The chemical problem at this site was to cover exposed aromatic and aliphatic side chains while accommodating the acids and bases scattered around them. Burying a nonpolar group generally helps a complex form, whereas burying a charge without a partner is costly. The target was a transcription factor zinc-finger domain-containing protein from unclassified Elusimicrobiota, possibly just one domain of it, and the binder was a nanobody. All structures were predicted and all outcomes computed from them, with nothing measured.

Target sequence: MAHCPKCRVIELEEFDSEKGIKLDQCPECGGRWFDMGELEKSSAHPEKVAQAKIDGPLRPRETDRNCPRCDRAMLNAGFISEFLRADLCQDGHGLWLDKHELHLVDKLLAE

Starting nanobody: QVQLVESGGRLVQTGGSLRLSCAASGDTDSINLMGWFRQAPGKEREFVAAIFWEDGETYYADSVAGRFTISRDNAKNTVALQMNSLKPEDTAIYYCAAAVRLKRVVFKTYWGQGTQVTVSS

Co-folded model of the target and the binder:
């Protein structure tokens, strides 16, 4: 069972996104977990997401939040800019975005 | 290049209010969004609030939502942070930040020098 990295004891709930992608969301805080590849599939501009990942994390640092797939501590890093920070699984299982970060992603990647 | 100058930080009591201001100069037409970060002693710098320059849409960290309000003055290239119901946990150096798009998905962040806010019991 996958637990919310922010709320810890709250289980993530699977839901169907607008794009038909099954995603995991915390019912308490509203943050989302994206397995590898799911953020790209959820974006109107998957090539922009891929380029941001190639450009790499900005000022990564260890966090006390654990990956919901492997339970290892994640790295908090800027994704695209310092204004948008994500928690990245060190083993590449995926990434976590807090609720307010979700709102920023669409704005920063819009053209 | 963009230069940012913060002002307004000072000592206030718990429950009080304070308004921070940040003036932007230089290549201000290239700014995509501005915002505030803060760094408490012994902690990493954290996001507080942001406002998009084009449409004025605002975003807040959960810890300040409902208490802080970010606003902008288009005519003066200035953003403000109205901080209400202040708590000792809000004690930090507050940094103004601006994000400028360099490429399709690459931004450069410019930082101010910081202004100290201290909230006493």

Numbering ran sequentially along each chain, without an antibody scheme. In the starting model, the nanobody's framework and three binding loops (CDR1 to CDR3) surrounded target F83, while CDR2 lay against the target helix bearing L104, K107 and L108. Each candidate carried mutations in the binder and was compared with the baseline, the best design up to that point.

## Candidate 1: G35S and R101L

Combining G35S in CDR1 with R101L in CDR3 caused a large predicted loss. Binder G35 had grazed target F83, and binder R101 had hydrogen-bonded to the backbone of target L108. Serine added bulk and leucine could not make that bond, but with no reliable pose, neither could be singled out.

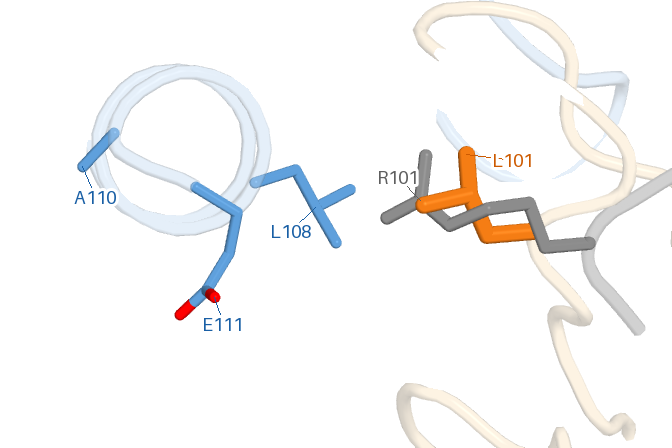
R101L beside target L108, A110 and E111, with the old side chain gray, the new one orange and target residues blue. These views use one predicted model apiece and draw its polar contacts as dashes; the text counts only contacts that most of the models share.

## Candidate 2: D55Y

Predicted affinity fell sharply with D55Y in CDR2. The aspartate had formed a salt bridge with target K107, and the mutant could not be placed with confidence. Losing the charge, adding a large ring, or both may have been responsible.

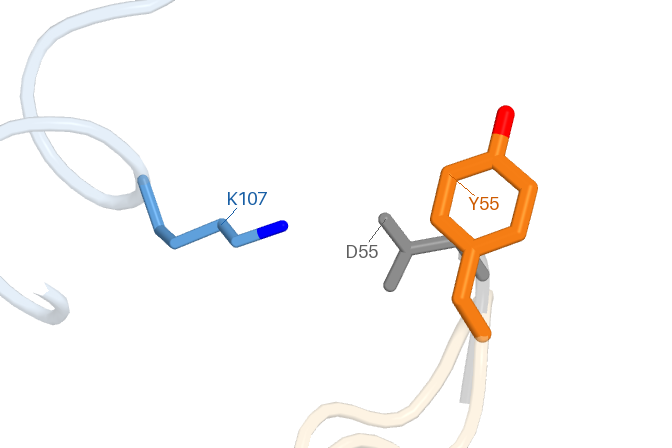
D55Y with target K107.

## Candidate 3: R104Y

R104Y in CDR3 scored level with the baseline and was not kept. A salt bridge to target E47 gave way to packing against target K48, while binder F47 lost contact with target F83. These changes may have offset one another.

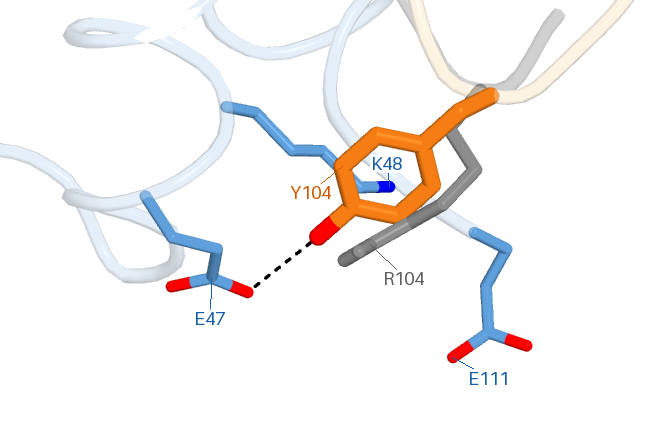
R104Y near target E47, K48 and E111.

## Candidate 4: L33E

The calculation strongly disfavored L33E in CDR1. The leucine had rested against target F83, and the glutamate version yielded no dependable pose. A carboxylate there would probably have shed water without finding a compensating charge.

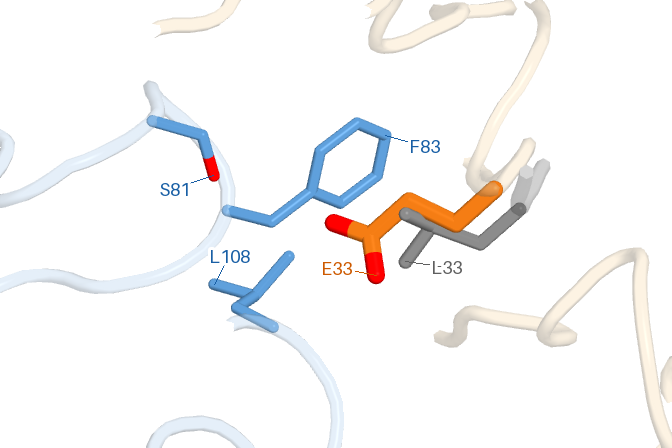
L33E with target S81, F83 and L108.

## Candidate 5: M34G

M34G, also in CDR1, left predicted affinity essentially unchanged and was set aside. Methionine and glycine both merely brushed target F83, suggesting that this side chain contributed little to the interface.

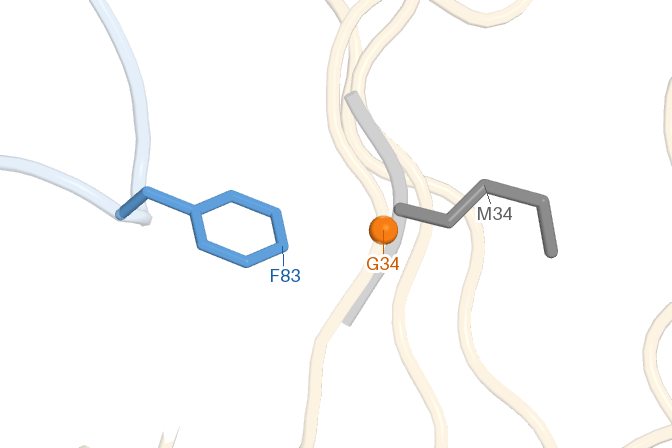
M34G beside target F83.

## Candidate 6: V106R and F107Y

Together, V106R and F107Y in CDR3 outperformed the baseline in silico, and both were carried forward. Binder V106 had packed against target D55. Arginine kept that contact, reached target L58 and hydrogen-bonded to the backbone of target D55 and G56.

Binder Y107 retained the phenylalanine's packing on target I80, S81 and L108. It added a main-chain hydrogen bond with I80 and, through its hydroxyl, a bond to the L108 backbone. Both mutations plausibly helped anchor the loop, but their contributions were not separated.

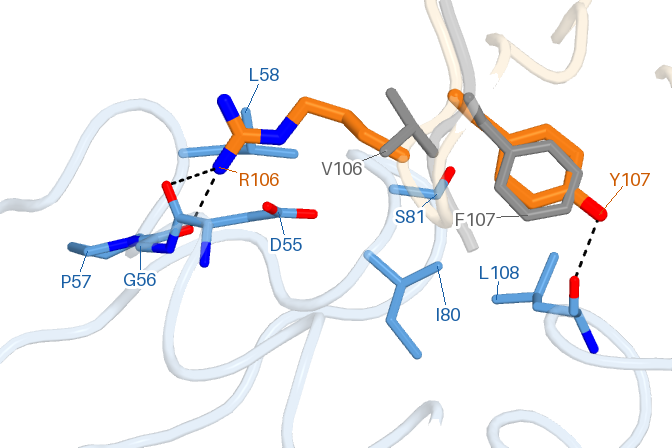
V106R and F107Y among target D55, G56, L58, I80, S81 and L108.

## Candidate 7: R104Y

On the new baseline, R104Y again made no appreciable predicted difference and was not adopted. The arginine now had no stable partner, and the tyrosine's packing on target K48 and Q51 apparently added little.

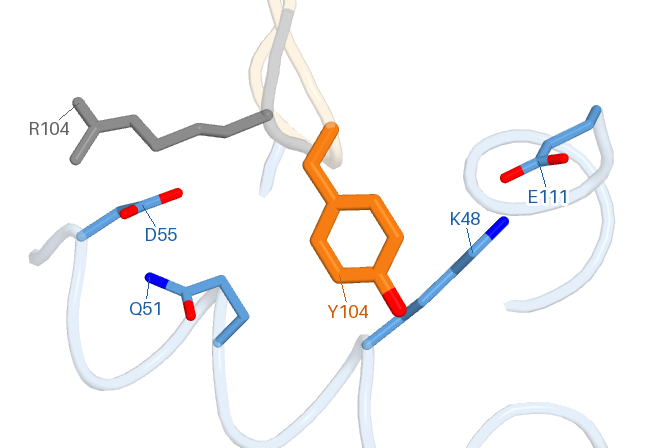
R104Y near target K48, Q51, D55 and E111.

## Candidate 8: A99G

Predicted affinity rose with A99G in CDR3, which joined the baseline. Alanine had packed on target F83, whereas glycine hardly reached it. Meanwhile, binder R101 gained packing and a hydrogen bond at target L109. Removing the methyl group may have relieved crowding or let the loop settle differently.

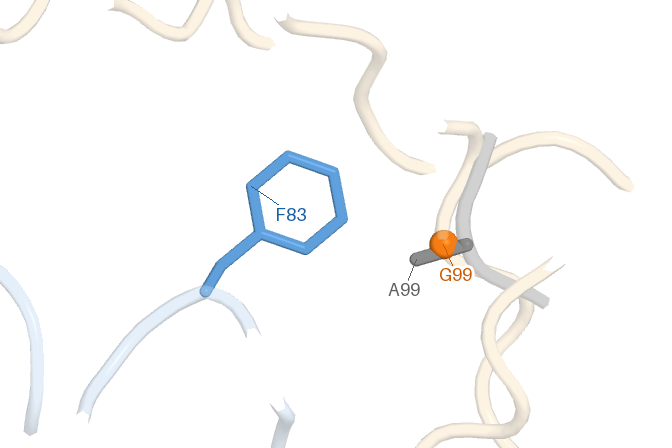
A99G beside target F83.

## Candidate 9: K103T

K103T in CDR3 produced a predicted gain and was retained. The lysine had lacked a steady partner, and threonine only skimmed target D55. Binder R101 lost its contacts with target L109 and moved away from the like-charged target K48, but binder R104 moved against that lysine instead. The contacts did not clearly explain the gain.

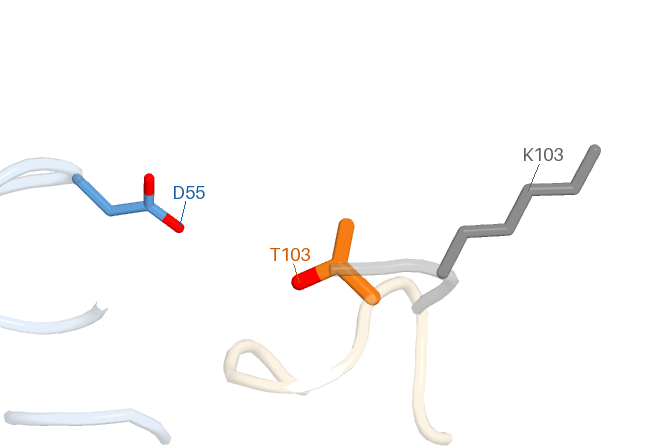
K103T near target D55.

## Candidate 10: G35Y

G35Y in CDR1 scored far below the baseline. Tyrosine packed on target F83, which glycine had only grazed, and binder Y59 gained a hydrogen bond to target H103. However, binder A97 lost F83, and binder T109 and W111 lost target E82. The ring probably took up space needed for close seating, a reading also compatible with the earlier serine variant.

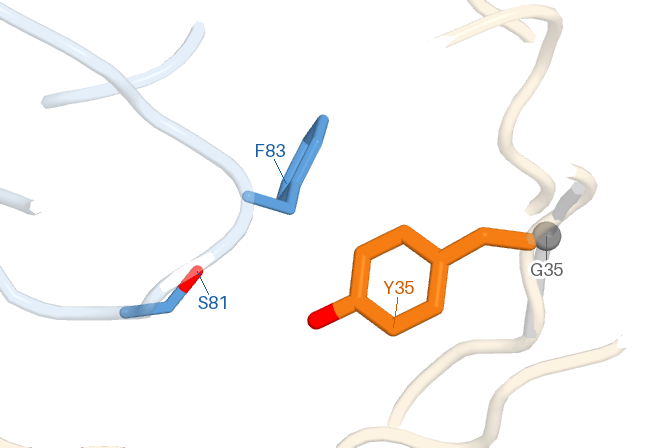
G35Y with target S81 and F83.

## Candidate 11: R101K

The calculation was indifferent to R101K in CDR3, so arginine stayed. It had hydrogen-bonded to the backbone of target L108 and A110, while lysine lacked those bonds and sat near the positive target K48. The bonds therefore seemed dispensable, at least with the charge preserved.

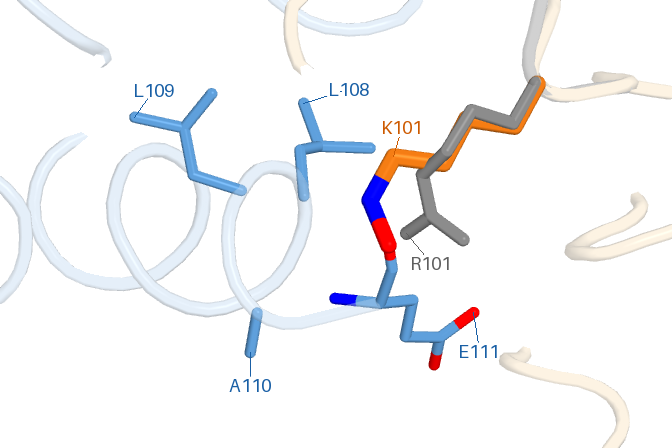
R101K near target L108, L109, A110 and E111.

## Candidate 12: E57W

E57W in CDR2 performed about as well as the baseline in silico and was not kept. Glutamate had packed against target K107 and formed a salt bridge with it. Tryptophan packed on target H103 and K107, although binder Y59 lost its K107 contact. The broad ring may have made up for the missing charge pair.

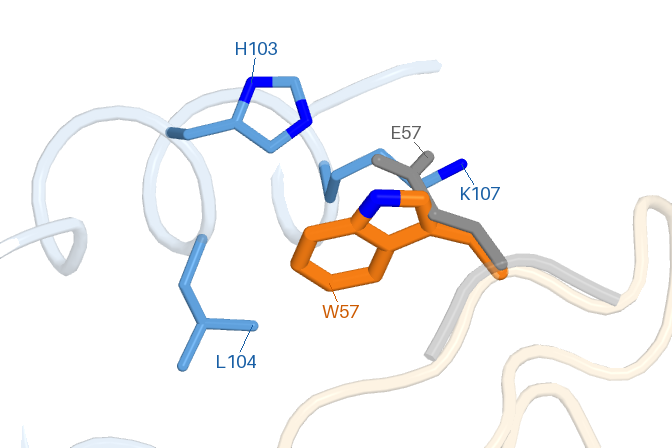
E57W against target H103, L104 and K107.

## Candidate 13: R104E

Reversing a CDR3 charge with R104E brought neither predicted gain nor loss, and the baseline stood. Both side chains packed on target K48. Glutamate removed the like-charge pairing but formed no salt bridge, consistent with an exposed position where water screened the charges.

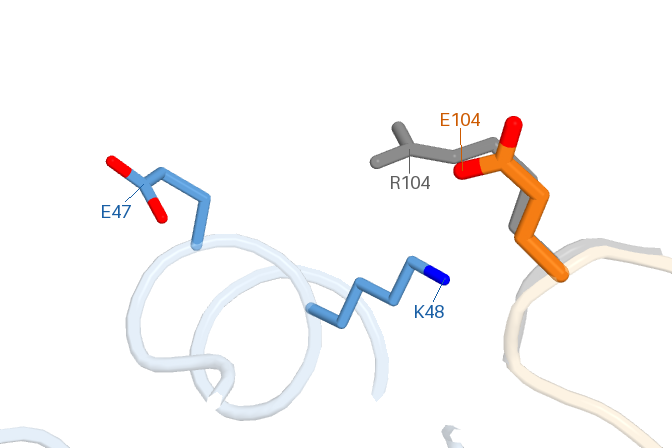
R104E near target E47 and K48.

## Candidate 14: A97M

A97M, at the base of CDR3, underperformed by a wide margin in silico. Methionine packed on target F83 as alanine had, but binder F47 and A50 lost that ring, and binder W111 lost target E82. New contacts elsewhere, including a salt bridge from binder D62 to target K99, did not compensate. The longer side chain probably crowded the pocket around F83.

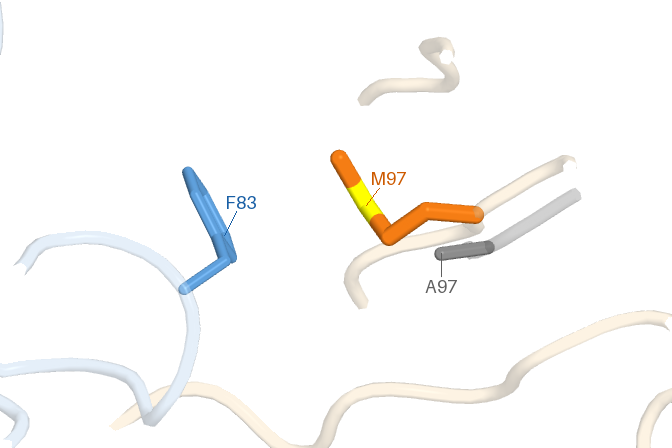
A97M beside target F83.

## Candidate 15: M34V and R106H

Pairing M34V in CDR1 with R106H in CDR3 lowered predicted affinity steeply. Binder residue 34 still only brushed target F83. Histidine packed on target Q51, whereas arginine had reached target L58, and binder R104 left target K48. The earlier tolerance of M34G made R106H the likelier cause, though a branched valine could have had its own cost.

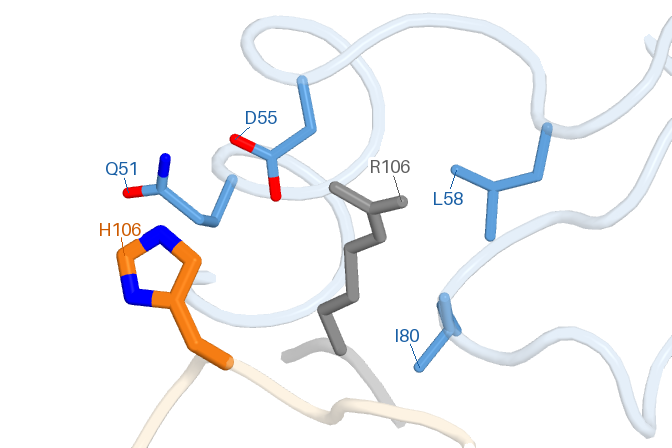
R106H among target Q51, D55, L58 and I80.

## Candidate 16: L102T and R104P

With L102T and R104P in CDR3, the design scored on a par with the baseline, and neither was kept. Neither residue at binder position 102 had a lasting target contact. Proline replaced the arginine's packing on target K48 with glancing contacts to target K48 and L109, again suggesting a permissive position.

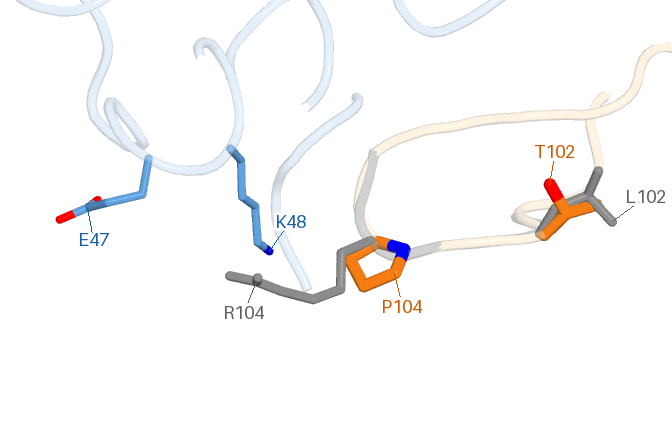
L102T and R104P near target E47 and K48.

## Candidate 17: G99Y and R101K

G99Y with R101K, both in CDR3, was heavily disfavored by the calculation. Where glycine had scarcely met target F83, tyrosine packed on target S81, F83 and L108 and hydrogen-bonded to the target I80 backbone. Yet the pose shifted, binder E57 and Y59 stopped packing on target K107, and binder K101 found no steady partner in place of the arginine's bonds. Since R101K alone had been neutral, the tyrosine's bulk was the probable cause.

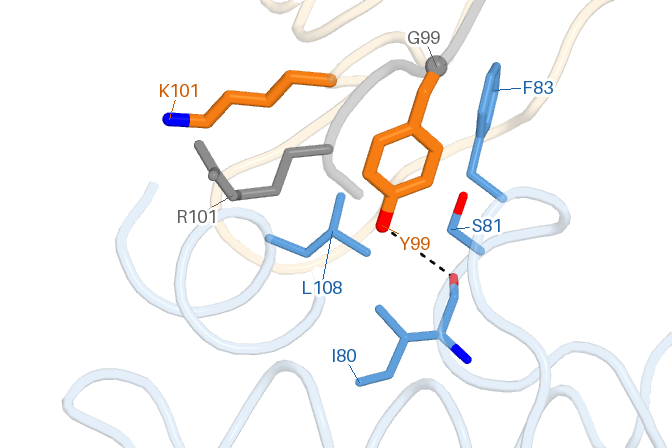
G99Y and R101K with target I80, S81, F83 and L108, with the old binder laid onto the new pose.

## Candidate 18: F52T and R101N

A large predicted loss followed F52T in CDR2 with R101N in CDR3. Binder F52 had covered target L104, K107 and L108, but threonine reached only K107. Asparagine traded the arginine's bonds to the target backbone for one to target K48, which binder R104 and V105 no longer packed against. Uncovering the two leucines was a plausible cause, although neither mutation was tested alone.

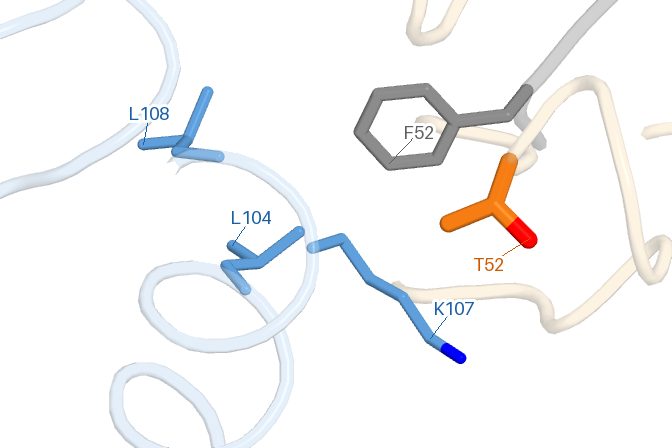
F52T against target L104, K107 and L108.

## What the predictions favored

The best design was candidate 9, which carried A99G, K103T, V106R and F107Y. It scored far above the starting nanobody, with a confidently predicted interface.

Final nanobody: QVQLVESGGRLVQTGGSLRLSCAASGDTDSINLMGWFRQAPGKEREFVAAIFWEDGETYYADSVAGRFTISRDNAKNTVALQMNSLKPEDTAIYYCAAGVRLTRVRYKTYWGQGTQVTVSS

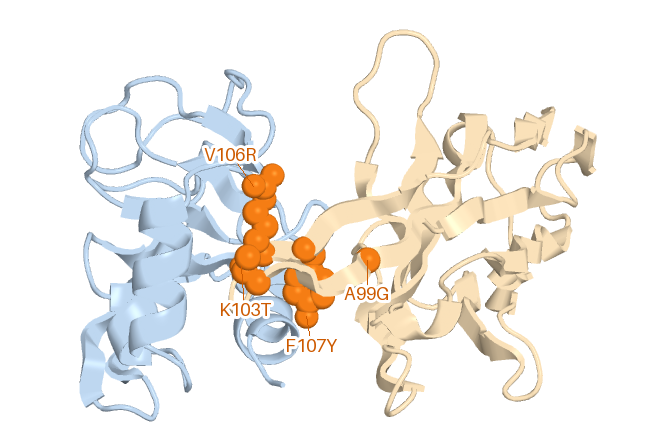
The final complex, with the target pale blue, the binder pale orange and side chains that differ from the start as orange spheres.

The predictions favored a nonpolar pocket for target F83, lined by binder L33, F37, F47 and A50, with small residues at binder positions 35, 97 and 99. Along the target helix, they favored keeping aromatic F52 and Y59 over target L104 and its neighbors, and binder D55 opposite target K107. In CDR3, they favored R106 and Y107 as a pair, reaching target L58, I80 and L108, with threonine preferred to lysine at 103. Binder position 104 tolerated varied chemistry, and positions 34, 57 and 101 each accepted a substitution.

The clearest things to avoid were an acid at binder 33, a bulky neutral ring in place of binder D55, and large side chains in the F83 pocket, where new contacts came with the loss of existing ones and lower predicted affinity.